The target is thioredoxin-dependent peroxiredoxin from Actinomycetes.

Target sequence: MLEIGSSAPDITLEDTEGKTVRLSGYQGQGPVLIYFMRSATCPVCNRHVQDLVRSELDGVRVLIAVPADRQEAARWKAKRRVPFTVLVGRPHDEVGLARKVFGSMQQSGSILIDAQGIVRHAHGATMPTAGYDKKGITAAVQALRTGV

Starting minibinder sequence: SEEEKKLFLENAGMQFAETYELFKEMLSEGKKEEAEELVYDDIPDFIKKLDKEIVKIFGEEKRKEMMKKFEKIREKFIKLFQ

Predicted structure:
């Protein structure tokens, strides 16, 4: 996983509409949270995405990373009424979330990047129930707002 | 391959177990609407994905038997929710 306090890698990704998304392009526009799903059909991950939708994290741009091709991800986004930008392909590899470990499933997790491109939260888990660190995300967002 | 078949079954079992733990947590927290979505939306989609993979990994002959087991798991979630 990425280290807290390090610069986020400047990765170039694609969204479900085929638009290029460059992570450094968000610098100066406020913090970015990326949630990495294990898969589009993972029941636990889908519940976490819906919790992010309901949380309405003010001032934070939320992105969802799905390890799926563009067409599958687009259908998933529409079916689940996900309002966030959805990144396709395998952005998980760029942040050090293991693909498969000893036959286990793709890791899920999240990163929070501040407006200066610095990692303020990084979390990864093999078990999807542990892959959504809402308390850690909330604390990191609050810390950015208070300057602590 | 036999390794592919073993990994499929282990991964499917792990995902159902993890889903069950989340389901129990949602019920204990009074999140009935979220638990309903888990049972009626998320689990069926997951089982549909497993169906497609069964054909690829085990062949059509095994599909009916294996899907009966997954549908029984789905029925268990429905009974527990109701």
């Amino acid at each position: 996983m990425l280290e807290i306090g390090s610069s986020a890698p400047d990765i170039t990704l694609e969204d479900t509409e085929g638009k290029t998304v460059r992570l450094s392009g968000y610098q100066g526009q406020g913090p970015v949270l990326i949630y990495f799903m294990r898969s589009a059909t993972c029941p636990v991950c889908n519940r976490h995405v819906q919790d992010l939708v309901r949380s309405e994290l003010d001032g934070v741009r939320v992105l969802i990373a799905v390890p799926a091709d563009r067409q599958e991800a687009a259908r998933w986004k529409a079916k689940r009424r996900v309002p966030f930008t959805v990144l396709v392909g395998r952005p998980h590899d760029e942040v050090g979330l293991a693909r498969k470990v000893f036959g286990s499933m793709q890791q899920s997790g999240s990163i929070l990047i501040d407006a200066q491109g610095i990692v303020r939260h990084a979390h990864g888990a093999t078990m999807p129930t542990a892959g959504y660190d809402k308390k850690g995300i909330t604390a990191a967002v609050q810390a950015l707002r208070t300057g602590v | 391959s036999e390794e592919e078949k073993k990994l499929f079954l282990e991964n499917a079992g792990m995902q159902f177990a993890e889903t069950y733990e989340l389901f129990k947590e949602m019920l204990s927290e009074g999140k009935k609407e979220e638990a309903e979505e888990l049972v009626y939306d998320d689990i069926p989609d997951f089982i549909k994905k497993l169906d497609k993979e069964i054909v690829k990994i085990f062949g059509e002959e095994k599909r009916k038997e294996m899907m009966k087991k997954f549908e029984k798991i789905r029925e268990k979630f429905i009974k527990l929710f109701q």

Nothing here is measured in a lab: the structures are computed, and each effect is judged by how a prediction model rates the interface.

## Trial 1

Q: The starting design is the current lead. How does it fare with Asn11Leu and Glu18Thr, both in helix 1?

A: It comes out behind in the prediction. Leu11 still touches target Met105 but loses asparagine's hydrogen bond to the target's Gly103 backbone. Thr18 meets target Thr129, giving up glutamate's salt bridge to Arg38 and packing against Met127 and Pro128. Either loss could be responsible.

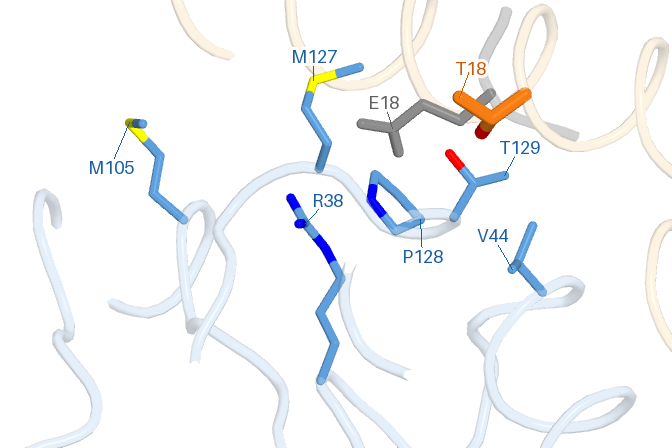
Glu18Thr, with the old side chain gray, the new one orange, and target residues including Arg38, Met127, Pro128 and Thr129 blue. Only one of the repeated predictions is pictured each time, with dashes for its possible hydrogen bonds; some don't hold up in repeat predictions, and the text doesn't count them.

## Trial 2

Q: What does Lys49Arg do in helix 2?

A: The replacement falls behind the current lead. Arginine keeps lysine's positive charge and its contact with target Thr41, so the local contacts offer no explanation. Elsewhere, binder Asn11 loses its hydrogen bond to target Gly103.

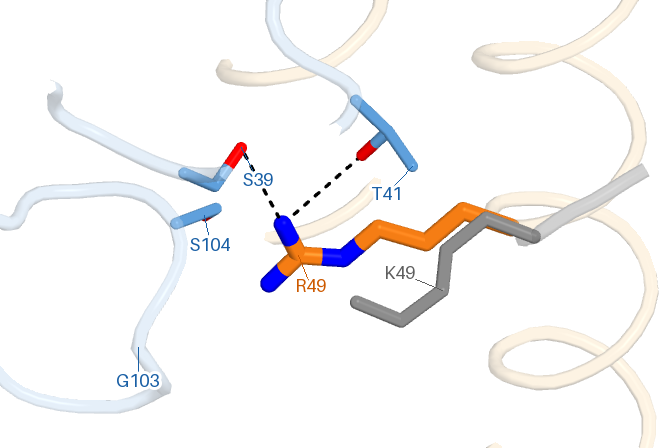
Lys49Arg with target Ser39, Thr41, Gly103 and Ser104.

## Trial 3

Q: What happens when Glu37Arg reverses a charge in helix 2?

A: The prediction puts it far behind. Glu37 forms a salt bridge with target Arg47, whereas Arg37 only grazes that residue, probably because the two positive charges repel. The binder also loses Asn11's hydrogen bond and Gln15's contact with target Met105.

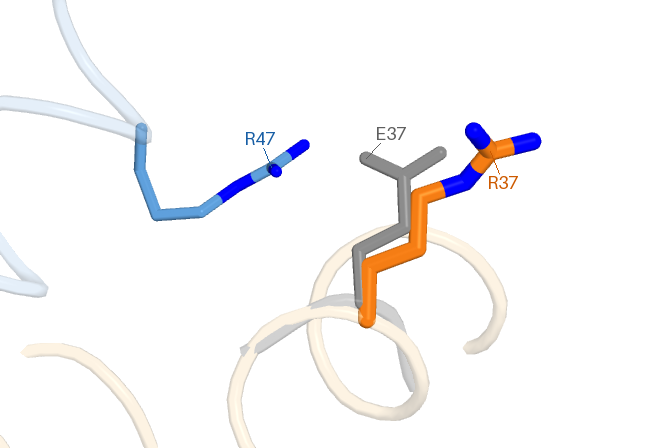
Glu37Arg beside target Arg47.

## Trial 4

Q: How do Gln15Met in helix 1 and Asp45Glu in helix 2 fare together?

A: They come out far behind. In the current lead, Gln15 rests against target Arg38 and Met105, while Asp45 forms salt bridges with target Lys79 and Arg80. The variant cannot be placed reliably on the target, so its contacts are unknown, and neither replacement can be singled out.

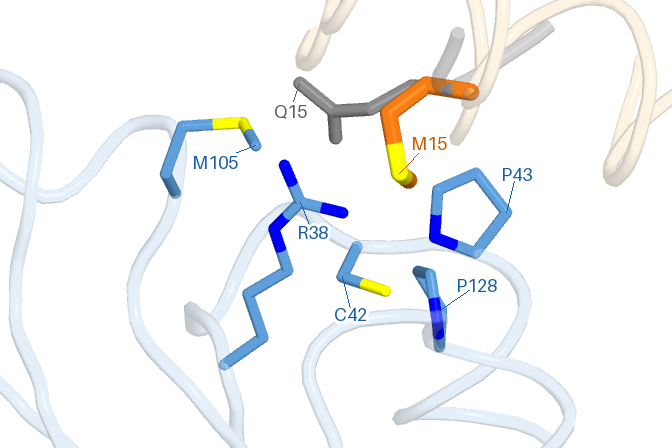
Gln15Met among target Arg38, Cys42, Pro43, Met105 and Pro128.

## Trial 5

Q: Leu22Ile moves a side-chain branch in helix 1. What is the effect?

A: The design lands far behind the current lead. Leu22 touches target Val44 and Arg47, but Ile22 keeps only Val44. Binder Asn11 also loses its hydrogen bond, and Gln15 leaves target Met105. Branching nearer the backbone may fit this spot poorly and shift the helix.

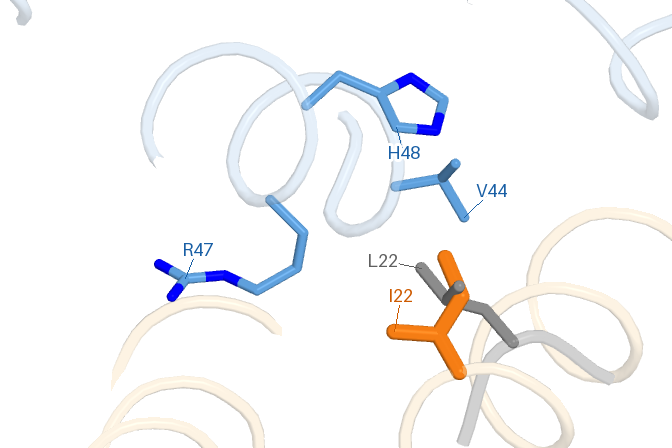
Leu22Ile with target Val44, Arg47 and His48.

## Trial 6

Q: What follows from Gln15Trp in helix 1?

A: It comes out far behind in the prediction. Glutamine lies against target Arg38 and Met105, while the tryptophan variant has no dependable modelled placement. The large ring system may be hard to accommodate, though there are no contacts to confirm this.

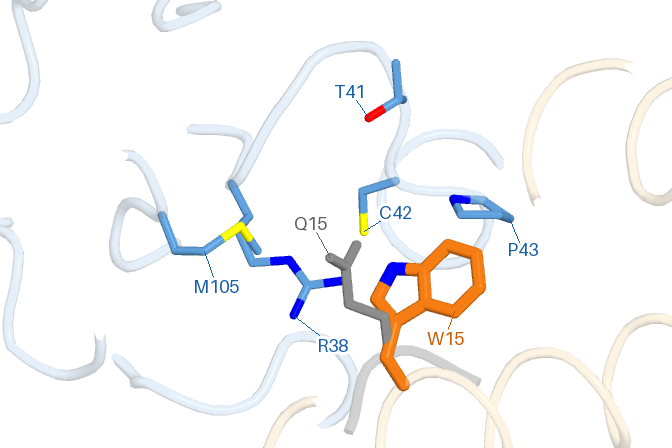
Gln15Trp among target Arg38, Thr41, Cys42, Pro43 and Met105.

## Trial 7

Q: Lys49Phe puts an aromatic ring in helix 2. Where does that leave the design?

A: It ends up behind the current lead. Phenylalanine sits against target Thr41 as lysine does, and binder Asn11 loses its hydrogen bond to target Gly103. The charge is gone, but the contacts do not show whether that matters.

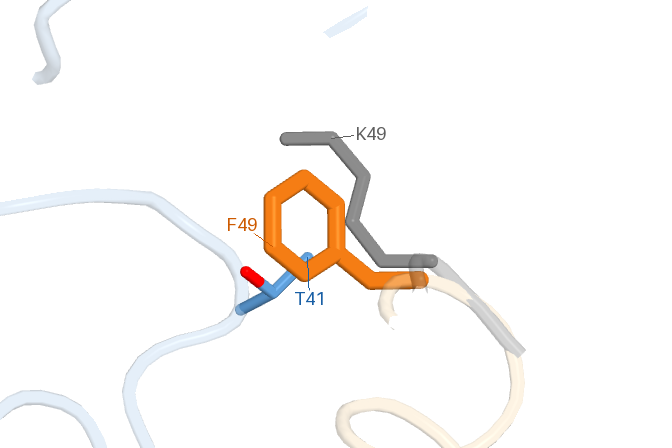
Lys49Phe beside target Thr41.

## Trial 8

Q: What do Glu34Ile and Leu38Ile do together in helix 2?

A: The pair finishes far behind. Ile34 escapes glutamate's like-charge neighbor, target Asp51, but loses the salt bridge to Arg54 and only brushes Arg47. Ile38 keeps leucine's contact with target Arg47 but leaves Pro43. In helix 1, binder Leu7 gains target Phe102, while binder Met14 and Gln15 leave target Met105 and Asn11 loses its hydrogen bond. The combined losses probably outweigh the gains.

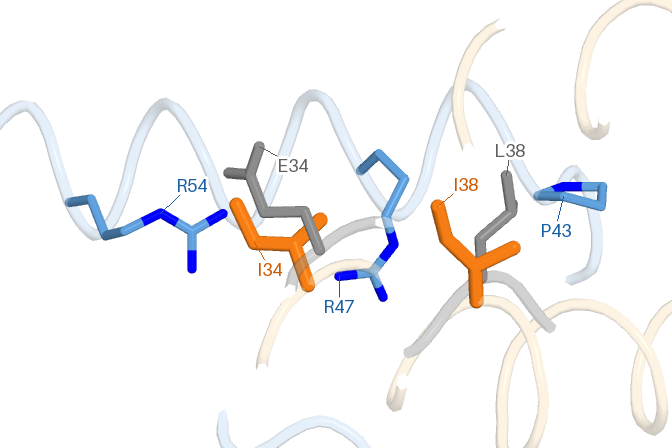
Glu34Ile and Leu38Ile with target Pro43, Arg47 and Arg54.

## Trial 9

Q: How does the design respond to Asn11Ser in helix 1?

A: The prediction places it behind. Asn11 hydrogen-bonds to the target's Gly103 backbone and touches Met105, whereas Ser11 merely skims target Phe102 and Ser104. Serine is polar too, but seems too short to do the same work.

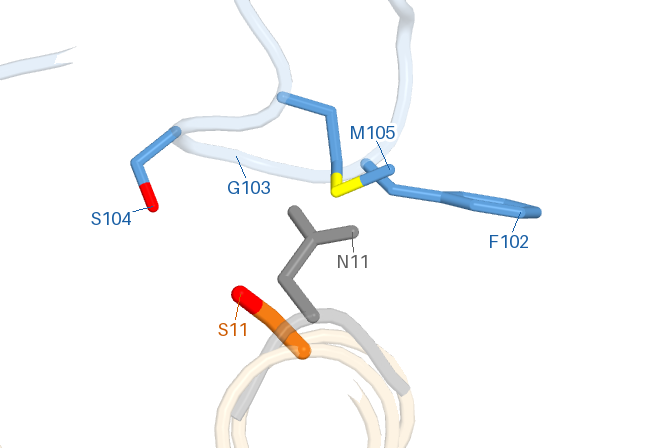
Asn11Ser with target Phe102, Gly103, Ser104 and Met105.

## Trial 10

Q: Asp42Glu lengthens an acidic side chain in helix 2. What results?

A: The variant comes out far behind. Asp42 lies against target Pro43 and forms salt bridges with Arg47 and Arg80, but with glutamate no trustworthy arrangement emerges. Since the charge is unchanged, side-chain length probably matters here.

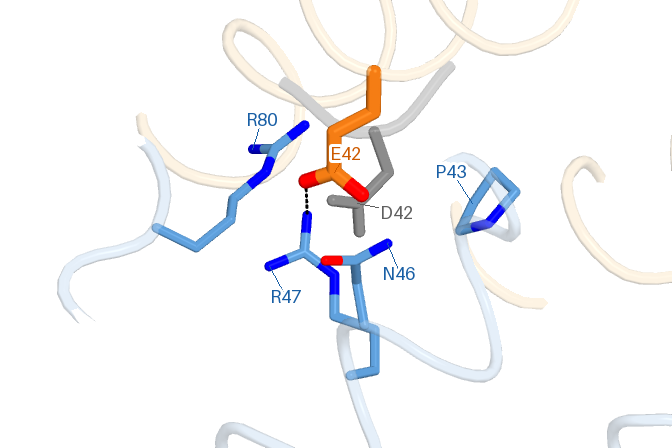
Asp42Glu among target Pro43, Asn46, Arg47 and Arg80.

## Trial 11

Q: What is the effect of Lys49His in helix 2?

A: It comes out about level, and the current lead keeps lysine. Histidine preserves the contact with target Thr41, while binder Gln15 leaves target Met105. Binder Asn11 loses its hydrogen bond here too, so that loss alone cannot explain the arginine and phenylalanine results at position 49.

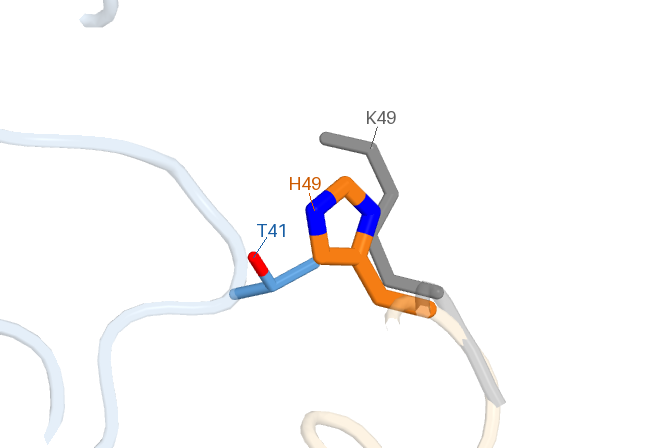
Lys49His beside target Thr41.

## Trial 12

Q: How do Leu7Ala in helix 1 and Glu34Asp in helix 2 fare together?

A: They come out ahead in the prediction, and both enter the current lead. Ala7 retains little of leucine's contact with target Gly103. Asp34 keeps the salt bridge to target Arg54, adds one to Arg47 and no longer sits close to the target's negative Asp51. Better charge pairing is a plausible cause, although neither replacement is tested alone.

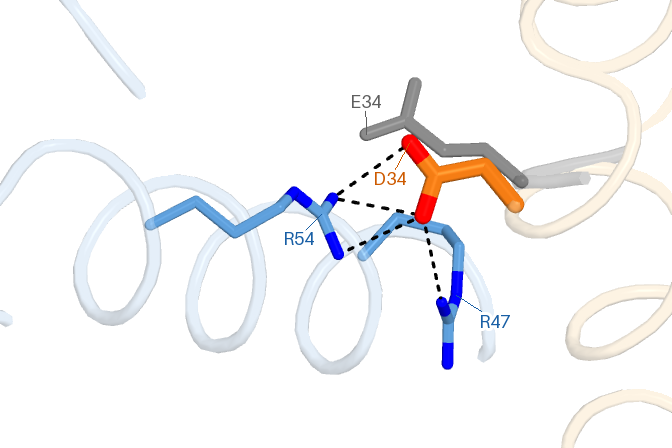
Glu34Asp with target Arg47 and Arg54.

## Trial 13

Q: What happens when the current lead receives Glu37Asn and Glu53Leu in helix 2?

A: The design drops behind. Neutral Asn37 loses glutamate's salt bridge with target Arg47 and hardly reaches that residue. Glu53 only grazes target Lys100, and Leu53 has no consistent partner. The missing salt bridge is the likelier cause, but the pairing leaves this open.

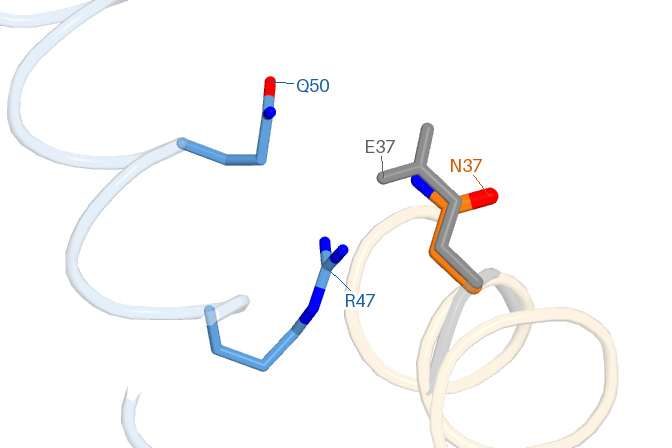
Glu37Asn with target Arg47 and Gln50.

## Trial 14

Q: Where do Glu37His and Asp41Gln, both in helix 2, leave the design?

A: They leave it behind the current lead. His37 touches target Arg47 without glutamate's salt bridge, and binder Asp34 loses its own bridge to that arginine. Gln41 settles against target Arg80, which Asp41 scarcely reaches, and binder Asp42 and Phe46 gain packing against target Arg47 and Thr41, respectively. Extra packing apparently does not make up for lost charge pairs.

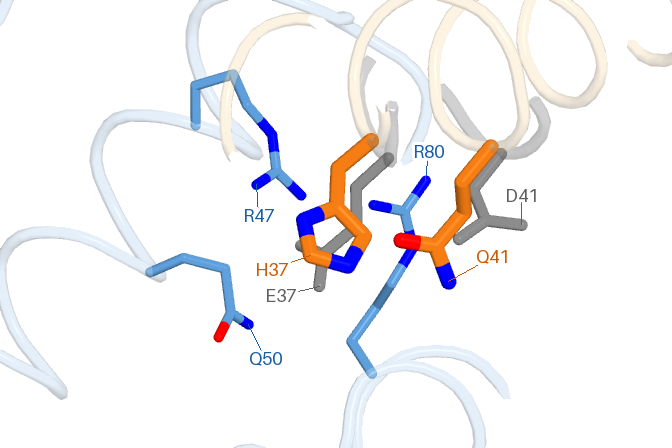
Glu37His and Asp41Gln with target Arg47, Gln50 and Arg80.

## Trial 15

Q: What happens when Glu21Lys reverses a charge in helix 1?

A: The prediction puts it ahead, and Lys21 joins the current lead. Glu21 has no lasting contact with the target, whereas lysine lies against target Thr129. Threonine is uncharged, so the gain may come from packing by lysine's long side chain.

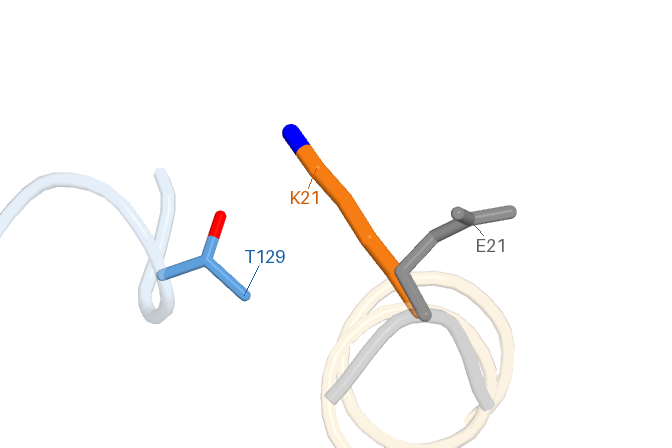
Glu21Lys beside target Thr129.

## Trial 16

Q: What do Met14Asp and Leu22Tyr do together in helix 1?

A: The pair comes out behind. In the current lead, Met14 touches target Met105, Met127 and Pro128, but Asp14 keeps only Met127. Tyr22 retains leucine's contacts with target Val44 and Arg47 and adds His48 and Thr129. A short, charged aspartate probably suits its nonpolar patch poorly, though tyrosine may contribute as well.

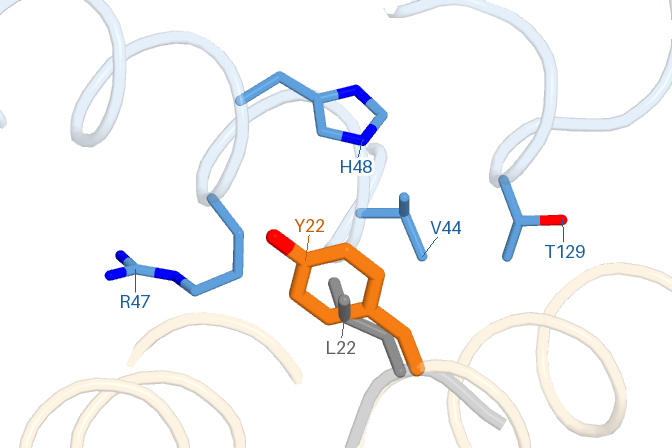
Leu22Tyr among target Val44, Arg47, His48 and Thr129.

## Trial 17

Q: How does the design respond to Glu3Gln and Glu18Pro in helix 1?

A: It falls behind in the prediction. Position 3 touches target Phe102 either way. In the current lead, Glu18 lies against target Met127, Pro128 and Thr129 and hydrogen-bonds to Thr129's backbone and side chain. Pro18 loses these bonds and the Met127 contact. Binder Met14 also leaves target Pro128, while binder Gln15 gains target Cys42. Lost hydrogen bonds and proline's tendency to disturb helices are plausible causes, though its effect is not isolated.

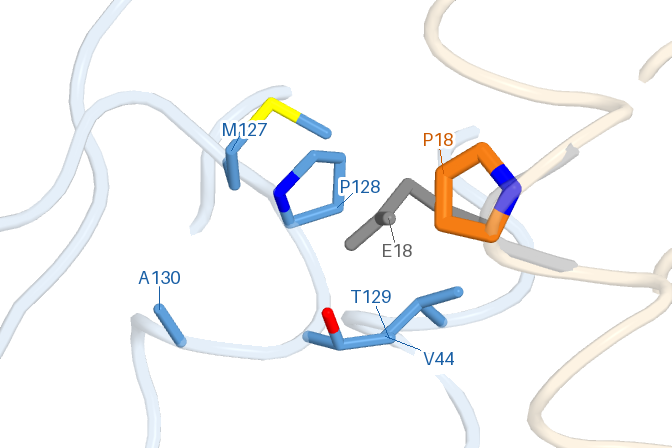
Glu18Pro among target Val44, Met127, Pro128, Thr129 and Ala130.

## Trial 18

Q: What follows from Leu22Val in helix 1 with Phe46His in helix 2?

A: This variant finishes behind the current lead. Val22 keeps target Val44 but loses Arg47, as isoleucine does, while His46 retains phenylalanine's contact with target Pro43. Target Arg47 also loses its salt bridge to binder Asp34 and its packing against Glu37. Binder Gln15 gains a hydrogen bond to target Arg38 and contact with Pro43, apparently too little to compensate.

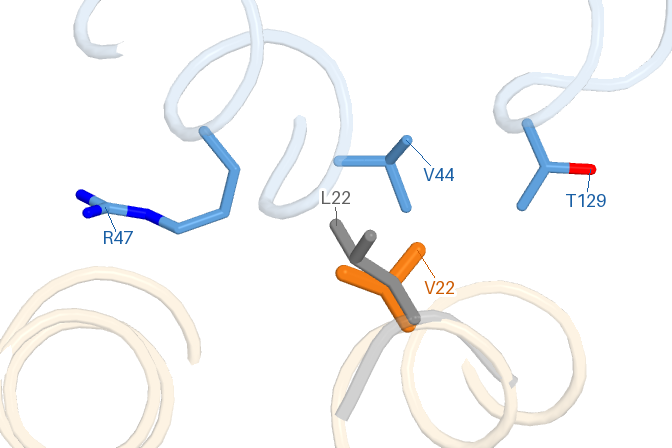
Leu22Val with target Val44, Arg47 and Thr129.

## Trial 19

Q: Met26Asp places an acid in helix 1. What is the effect?

A: It comes out behind in the prediction. Asp26 trades methionine's packing against target Arg47 for a salt bridge, but binder Asp34 and Glu37 both lose their bridges to that arginine. Asp34 instead touches it and makes a backbone hydrogen bond, while Glu37 leaves it and pairs with target Arg80. The new acid seems to compete with the existing network.

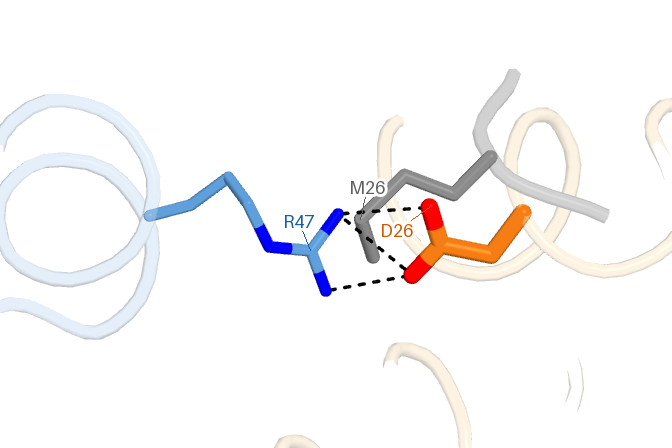
Met26Asp beside target Arg47.

## What the predictions favor

The best design is the lead from trial 15, carrying Leu7Ala, Glu21Lys and Glu34Asp. It comes out far ahead of the starting design in the prediction, with a confidently modelled interface.

Final sequence: SEEEKKAFLENAGMQFAETYKLFKEMLSEGKKEDAEELVYDDIPDFIKKLDKEIVKIFGEEKRKEMMKKFEKIREKFIKLFQ

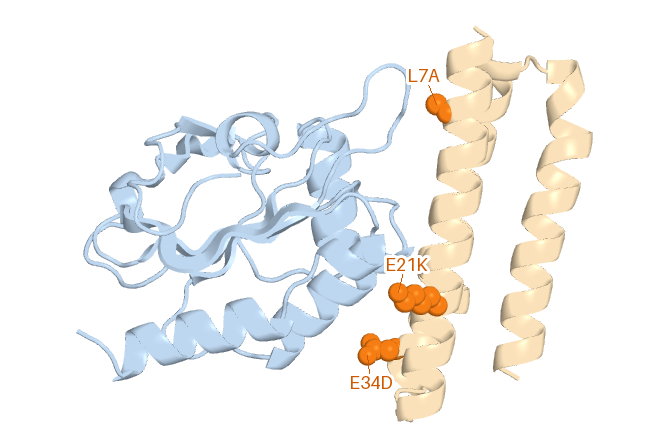
The whole final complex, with the target pale blue, the binder pale orange and the side chains that differ from the start as orange spheres.

The predictions favor an acidic helix 2 facing the target's basic residues. Binder Asp34 and Glu37 pair with target Arg47 and Arg54, binder Asp42 with target Arg47 and Arg80, and binder Asp45 with target Lys79 and Arg80. Length appears to matter alongside charge, most clearly at position 42.

They also favor nonpolar packing beside those charges, with binder Leu22, Met26, Leu38 and Phe46 covering target Pro43, Val44 and Arg47, and binder Met14 against target Met105, Met127 and Pro128. Polar side chains complete the modelled interface: binder Asn11 now hydrogen-bonds to target Arg38, while target Thr129 receives hydrogen bonds from binder Glu18 and packing from Lys21. At binder position 49, lysine and histidine fare about equally.

The predictions disfavor removing the binder's acid at 37, lengthening the one at 42 or adding one at 26. They also go against serine at 11, tryptophan at 15, branching near the backbone at 22, and arginine or phenylalanine at 49. Aspartate at 14, threonine or proline at 18, and isoleucine at 34 and 38 look unfavorable too, though that evidence comes only from paired replacements.